Researcher: This site on a SinR family protein from Alphaproteobacteria mixes greasy helical surface with charged side chains. How does a nanobody cover the first while satisfying the second?

The target sequence is MANYIVSYDLNGSTPTHKEMDAYISANVKWTRGRILETVWYIGTSDSKSVVFDYFNKILSKNDRLLVVSCSDASWRNLIVNDESFRSEWNANW

The starting nanobody is QVQLQESGGGLVQAGGSLRLSCAASGSISSEDVVGWYRQAPGKQREFVAISINDLKLYAGSVKGRFTISRDNAKNTVYLQMNSLEPEDTAVYYCNVYKGGKDYWGQGTQVTVSA

Structure prediction before any mutation:
């Protein structure tokens, strides 16, 4: 299991941010939550390339995407419940 | 292993319709991501449509004109293309994302004449 932070910039007419939210939420196999406006936490046993490929499947030509696997992080005022997020992070590390 | 075969492409006049089919050799579940991509000559392959669970998403250039659907019992994915424009001319590829892997068909040519 690994913790991924995924960030994107949307620079085309599609996908919209709402469509990205729906698309990422549709992968029910992942622990997933949007933690900032364009940043997602993904907890999964899938590899970094699998996570990257999933996000990339609907992106337009000029959209930007970053996927990071990491073992340590600090945060404040994320848009998810802090206790729930900390529990998921600690379970996957 | 999933093998994919597209069919239903061809030549059509602007304003016309085509229905593409993609037959899969293995089972497809609602949790598998199915989709259509296209590549015009000299351009990169681009997203057209996907379906996962209850969600269907489309590229902006085809919204309202194209509809993705699937029949999981027949292991078949469809793309209904209405109000076709010359800019829709491309090779259309079926895609299935299953078990962490992408599977691609060989493609079917769609040509829209003015």
């Amino acid at each position: 299991m690994a913790n991924y932070i995924v960030s994107y910039d949307l620079n085309g007419s599609t996908p919209t941010h709402k469509e990205m939210d729906a698309y990422i939420s549709a992968n029910v196999k992942w622990t997933r939550g949007r933690i900032l406006e364009t940043v997602w936490y993904i907890g999964t046993s899938d590899s970094k390339s699998v996570v990257f490929d999933y996000f990339n499947k609907i992106l337009s030509k000029n959209d930007r995407l970053l996927v990071v696997s990491c073992s340590d992080a600090s945060w404040r005022n994320l848009i998810v419940n802090d206790e729930s997020f900390r529990s998921e992070w600690n379970a996957n590390w | 292993q999933v093998q994919l075969q597209e069919s239903g492409g061809g030549l059509v006049q602007a304003g016309g319709s085509l229905r593409l089919s993609c037959a899969a050799s293995g089972s497809i579940s609602s949790e598998d991501v199915v989709g259509w991509y296209r590549q015009a000559p000299g351009k990169q392959r681009e997203f057209v449509a996907i379906s996962i669970n209850d969600l269907k998403l489309y590229a902006g250039s085809v919204k309202g004109r194209f509809t993705i659907s699937r029949d999981n019992a027949k292991n078949t994915v469809y793309l209904q293309m209405n109000s076709l424009e010359p800019e829709d001319t491309a090779v259309y590829y079926c895609n299935v994302y299953k078990g962490g892997k992408d599977y691609w068909g060989q493609g079917t040519q769609v040509t829209v004449s003015a």

Modeller: It starts by laying hydrophobic residues against the target's Y23, Y54 and I58, and offering polar partners to the target's E19 and K57. Numbering is sequential along each chain, not by an antibody scheme. Every structure and outcome here is a computed prediction, not a laboratory measurement.

Researcher: The first step is I50->V/L57->Y. In CDR2, binder I50 rests on target Y23 and I58, and binder L57 on target E19 and Y23. Is this a gain-of-binding variant?

Modeller: No, predicted binding falls sharply, and no reliable pose emerges. Shrinking one side chain while enlarging its neighbour may spoil the fit around target Y23.

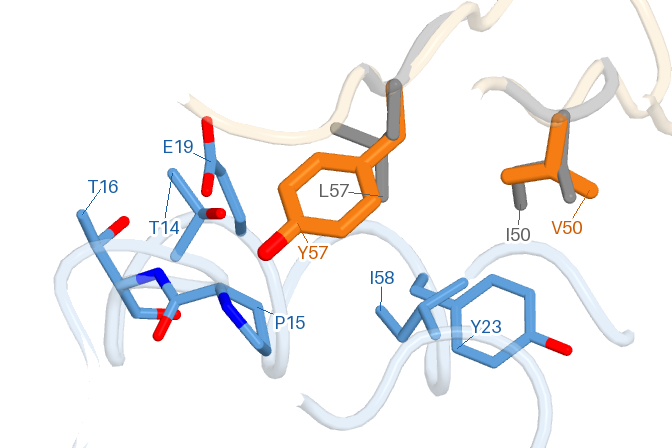
I50->V/L57->Y overlaid on the parent pose near target E19, Y23 and I58, with old side chains gray, new ones orange and target residues blue. In every panel, a dashed line is a polar contact in that particular model; the text goes by what most predictions agree on, which may be fewer bonds.

Researcher: Binder V33, in CDR1, touches target Y54, and binder L55, in CDR2, covers target A22 and Y23. Is binding up, down or flat after V33->F/L55->S?

Modeller: Far down in the prediction, with no dependable placement. Phenylalanine could crowd the interface, and serine probably gives up hydrophobic cover.

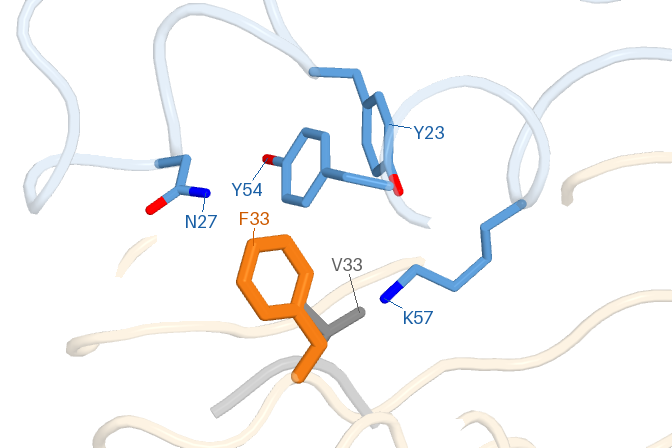
V33->F beside target Y23, N27, Y54 and K57.

Researcher: Binder N53 in CDR2 hydrogen-bonds to the backbone of target A26. Binder D102 in CDR3 makes a salt bridge with target K57 but lies near target D53. True or false: N53->R/D102->N would outperform the parent sequence.

Modeller: True, it is predicted to bind better, and it becomes the parent sequence. Binder R53 lies against target V28, binder N102 hydrogen-bonds to target K57, and binder Y97 gains contact with target Y54. The amide plausibly removes repulsion between two acids while still engaging the lysine, though either mutation could supply the gain.

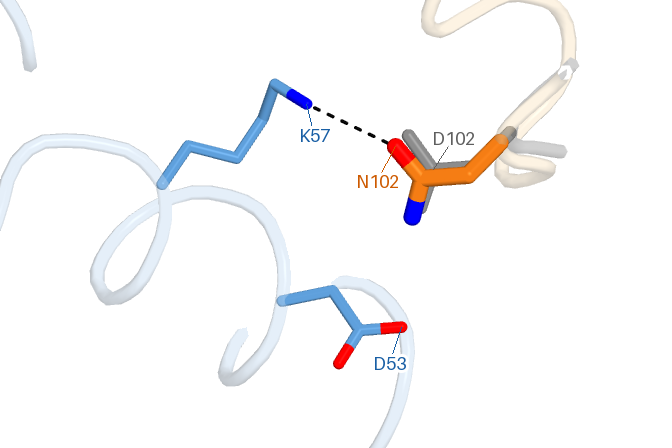
D102->N beside target D53 and K57.

Researcher: How does I50->Q/N102->D alter recognition? Binder I50 sits on target Y23 and I58, and binder N102 bonds to target K57.

Modeller: Predicted recognition worsens greatly, leaving the pose uncertain. Glutamine puts a polar group on a greasy patch, and aspartate may revive the repulsion with target D53.

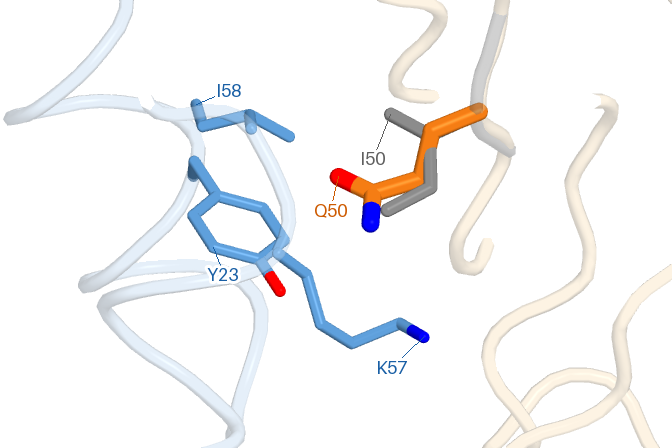
I50->Q overlaid on the parent pose near target Y23, K57 and I58.

Researcher: Binder L55 contacts target A22 and Y23, while binder A59 in CDR2 only grazes target T14. Does L55->Y/A59->Q gain binding?

Modeller: No, a large loss is predicted. Binder Y55 keeps both contacts and hydrogen-bonds to the backbone of target E19, while binder Q59 stays peripheral. But the pose shifts, parting binder V33 from target K57 and binder L57 from target Y23. The new bond may come at the cost of packing elsewhere.

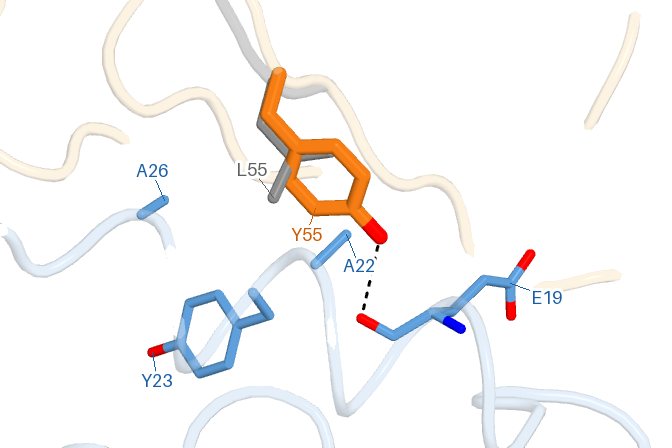
L55->Y beside target E19, A22, Y23 and A26.

Researcher: L55->F/L57->I changes both binder leucines on target Y23, which also touch target A22 and E19 respectively. Up, down or flat?

Modeller: Modelled binding is steeply down. Binder F55 retains its partners, and binder I57 meets target T14, P15, E19 and I58. Target Y23 gains binder I52 but loses binder positions 50 and 57, and binder G60 loses its backbone hydrogen bond to target T14. Shape apparently matters even when hydrophobicity is preserved.

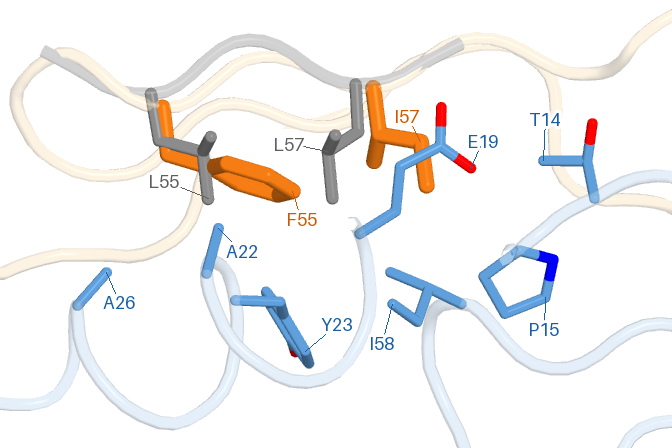
L55->F/L57->I among target T14, P15, E19, A22, Y23 and I58.

Researcher: Binder Y58 and A59, in CDR2, scarcely reach target T14. True or false: Y58->R/A59->K would beat the parent sequence.

Modeller: False, it is expected to underperform badly, with no convincing pose. Such slight original contacts do not explain the loss.

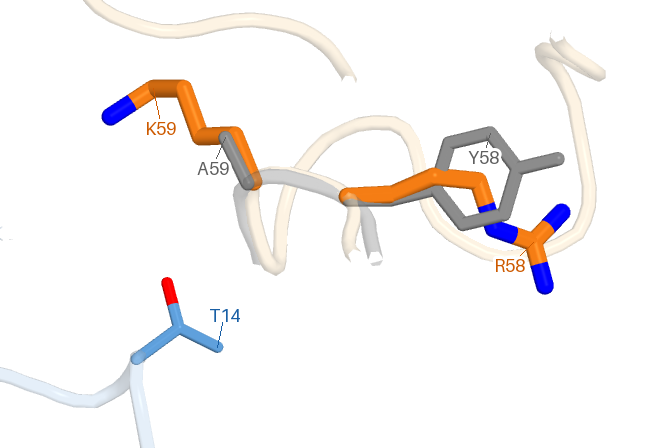
Y58->R/A59->K overlaid on the parent pose near target T14.

Researcher: Binder L55 covers target A22 and Y23, and binder N95 in CDR3 hydrogen-bonds to target K57. What does L55->G/N95->E do to recognition?

Modeller: It becomes much worse in the prediction, and the binder cannot be placed reliably. Glutamate might in principle pair with the lysine, but it brings charge toward an area with a target acid. Glycine removes a packing side chain and may loosen the loop.

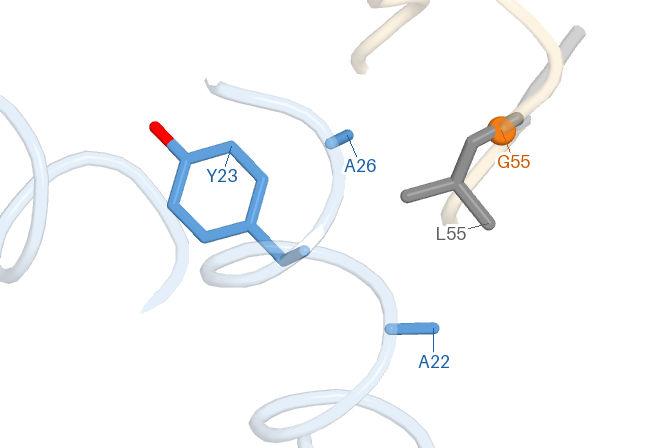
L55->G overlaid on the parent pose near target A22, Y23 and A26.

Researcher: Binder E31 in CDR1 brushes target A26 and V28, and binder L57 lies on target E19 and Y23. Should E31->Q/L57->M count as a gain of binding?

Modeller: No, it is predicted to lose binding. Binder Q31 skims target V28, while binder M57 keeps the leucine's partners and adds target I58. These contacts give no clear cause, though flexible methionine may cost more to hold in place.

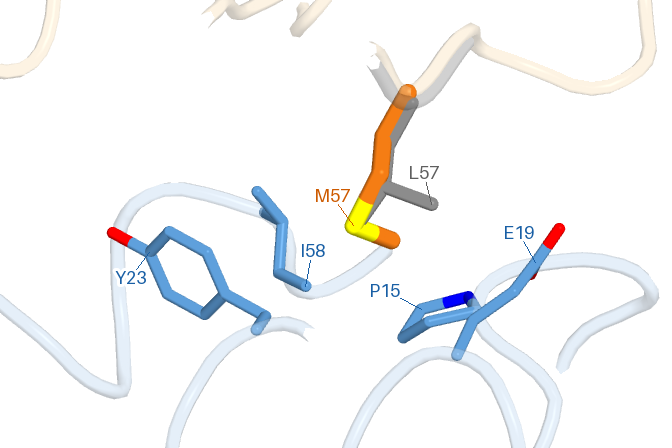
L57->M beside target P15, E19, Y23 and I58.

Researcher: Up, down or flat after L57->Y/N102->D? The binder's leucine touches target E19 and Y23, and its asparagine bonds to target K57.

Modeller: Down by a wide predicted margin. The nanobody docks differently, with its Y57 on target A22 and its D102 in a salt bridge with target R32. The ring, the charge or both may disfavor the original arrangement.

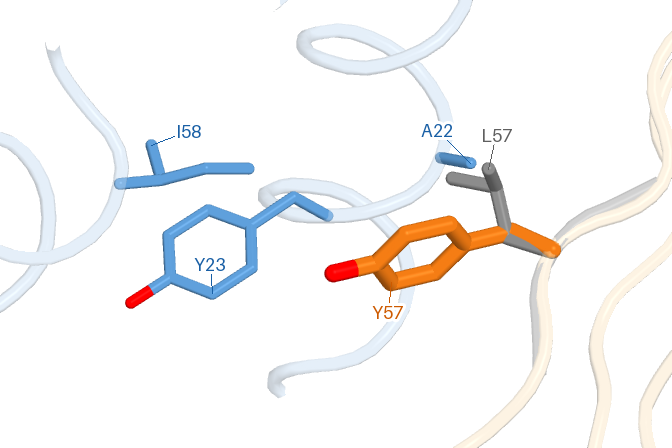
L57->Y near target A22, Y23 and I58, with the parent overlaid on the variant's pose.

Researcher: Binder Y97 in CDR3 lies against target D53, Y54 and K57 and hydrogen-bonds to the backbone of target V50. Binder I50 contacts target Y23 and I58. True or false: I50->Q/Y97->D would outperform the parent sequence.

Modeller: False, computed binding is far poorer, without a trustworthy pose. Both mutations remove hydrophobic surface, and the aspartate could be repelled by target D53.

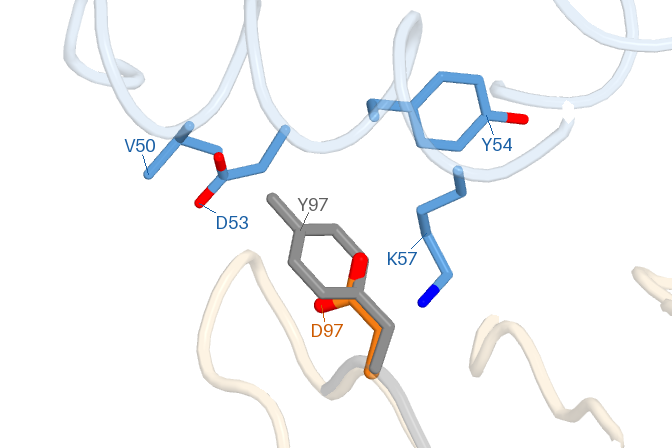
Y97->D overlaid on the parent pose near target V50, D53, Y54 and K57.

Researcher: How does recognition change with L55->F/L57->Y, replacing the binder leucines that span target E19, A22 and Y23?

Modeller: It is predicted to deteriorate severely. In a shifted pose, binder F55 meets target E19 and A22, while binder Y57 hardly reaches target E19 and I58. The binder's framework also loses contacts: Y37 with the backbone of target K57, F47 with target I58, and G60 with target T14. Two rings seem too bulky here.

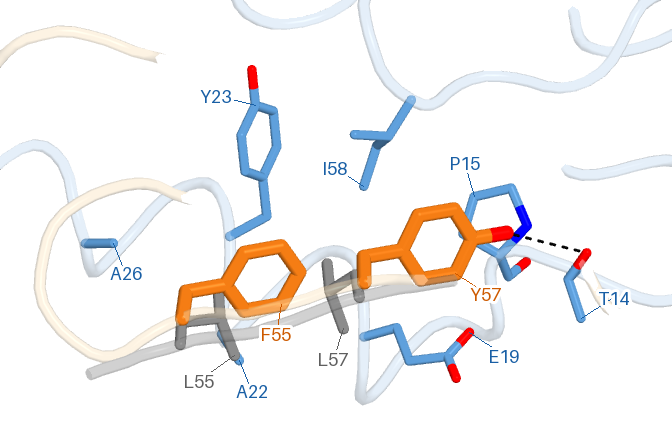
L55->F/L57->Y among target T14, E19, A22, Y23 and I58.

Researcher: Binder Y58 grazes target T14. Binder Y97 bonds to the backbone of target V50 and contacts target D53, Y54 and K57. Is Y58->F/Y97->W a gain-of-binding variant?

Modeller: Yes, it gains predicted binding and becomes the parent sequence. Binder F58 remains marginal, while binder W97 rests on target V50, Y54 and K57 without the hydrogen bond. The broader indole plausibly covers this helix better, although the two mutations are not separated.

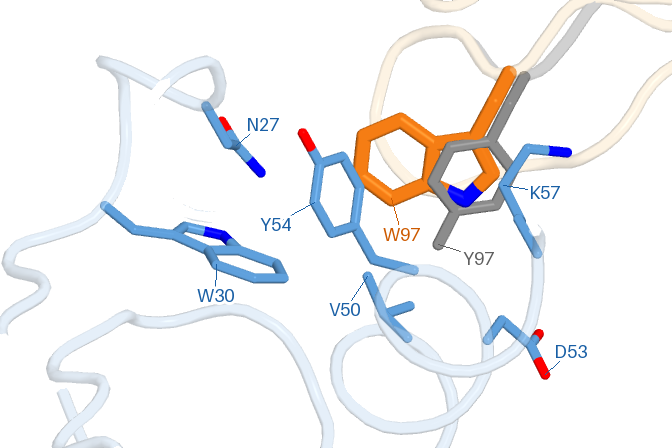
Y97->W beside target W30, V50, D53, Y54 and K57.

Researcher: Binder E31 now lies against target K29 and forms a salt bridge with it, and binder I50 still meets target Y23 and I58. Up, down or flat after E31->D/I50->F?

Modeller: Sharply down, as modelled. Binder D31 touches target K29 without the salt bridge. Binder F50 contacts target K57 instead of the isoleucine's partners, and binder L57 picks up target I58. The acid may be too short and the ring too large.

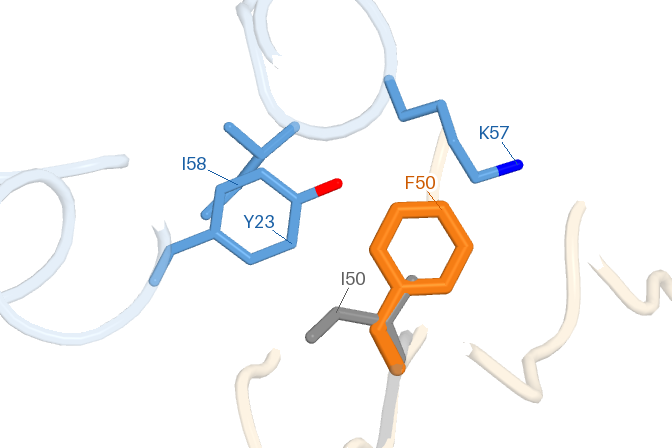
I50->F beside target Y23, K57 and I58.

Researcher: Binder R53 leans on target V28, and binder L55 on target A22 and Y23. True or false: R53->S/L55->F would bind better than the parent sequence.

Modeller: False, it is predicted to fall far short. Binder S53 has no consistent partner. Binder F55 keeps the leucine's contacts, but binder L57 trades target Y23 for T14 and I58. Serine probably lacks reach, and the ring may displace its neighbour.

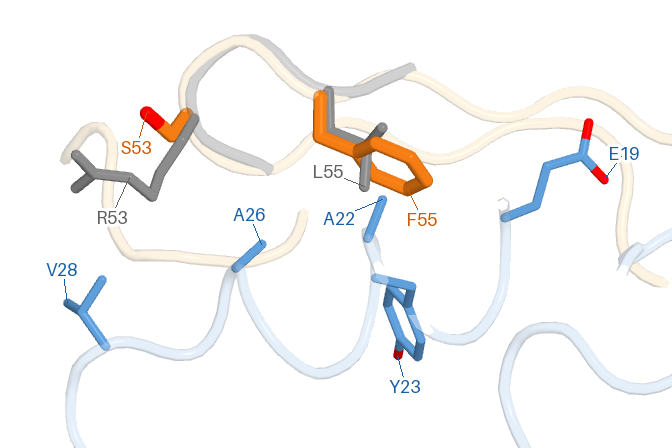
R53->S/L55->F beside target E19, A22, Y23, A26 and V28.

Researcher: Binder L57 contacts target E19 and Y23, and binder G100 in CDR3 just brushes target V50. How does L57->I/G100->P affect recognition?

Modeller: Expected recognition is much worse. Yet binder I57 keeps both partners and adds target I58, binder I50 gains target K57, and binder P100 stays marginal. The contacts do not account for this, though proline might strain the loop.

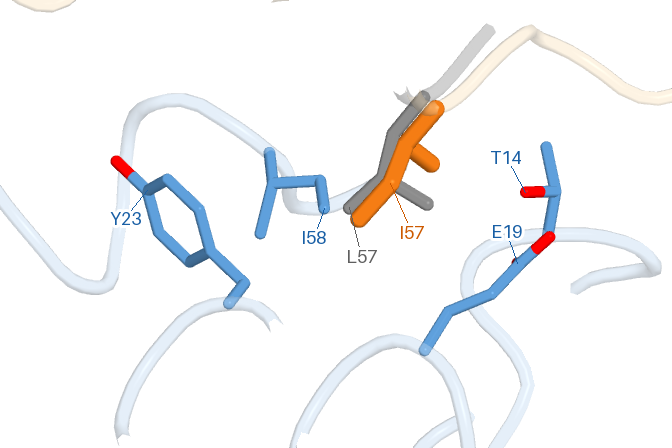
L57->I beside target T14, E19, Y23 and I58.

Researcher: From those same parent contacts, should L57->Y/G100->F be considered a gain of binding?

Modeller: No, the predicted loss is large. In a different pose, binder Y57 meets target A22 and Y23, and binder F100 lies on another patch, including target Y41, V80 and F85. Extensive packing there apparently cannot replace the original interface.

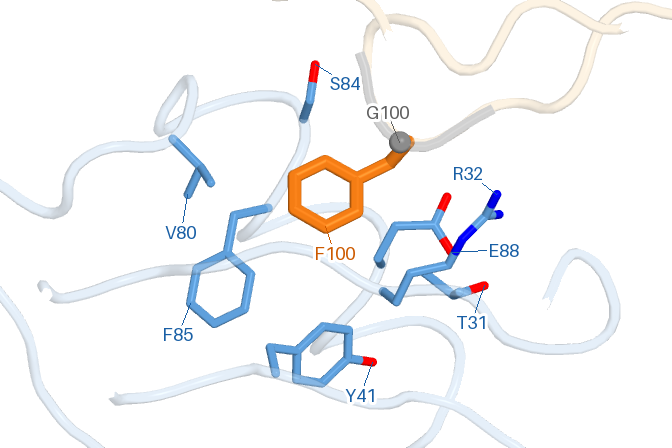
G100->F near target Y41, V80 and F85, with the parent overlaid on the variant's pose.

Researcher: Which design is best overall?

Modeller: The one carrying N53->R/Y58->F/Y97->W/D102->N. It is predicted to bind far better than the start, with moderate confidence in its interface.

Its sequence is QVQLQESGGGLVQAGGSLRLSCAASGSISSEDVVGWYRQAPGKQREFVAISIRDLKLFAGSVKGRFTISRDNAKNTVYLQMNSLEPEDTAVYYCNVWKGGKNYWGQGTQVTVSA

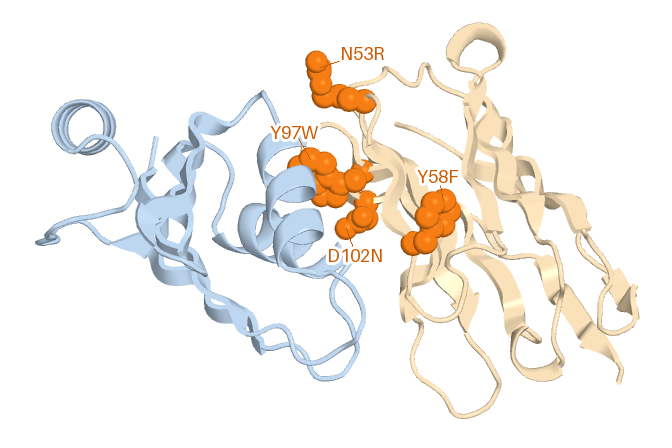
The final complex, with the target pale blue, the binder pale orange and the side chains of N53->R/Y58->F/Y97->W/D102->N as orange spheres.

Researcher: What does this target want from a binder?

Modeller: The predictions favor a closely fitted aliphatic CDR2: binder I50, L55 and L57 around target Y23, and binder I52 on target A26 and Y54. Binder V33 and a broad aromatic at binder position 97 cover target Y54 and K57, while binder F47 covers target I58.

They also favor neutral hydrogen-bonding partners for target K57, supplied by binder Y37, N95 and N102. Long charged side chains suit the edges, where binder E31 pairs with target K29, binder K63 pairs with target E19, and binder R53 reaches target V28. The backbone of binder G60 holds target T14.

Because mutations come in pairs, individual effects remain inferences. Still, the predictions argue against aromatic rings at binder positions 50, 55 and 57, smaller or polar residues at 50 and 55, and even close substitutes for leucine at 57. They likewise discourage acids at binder positions 95, 97 and 102, probably because the target's K57 has its own D53 close by.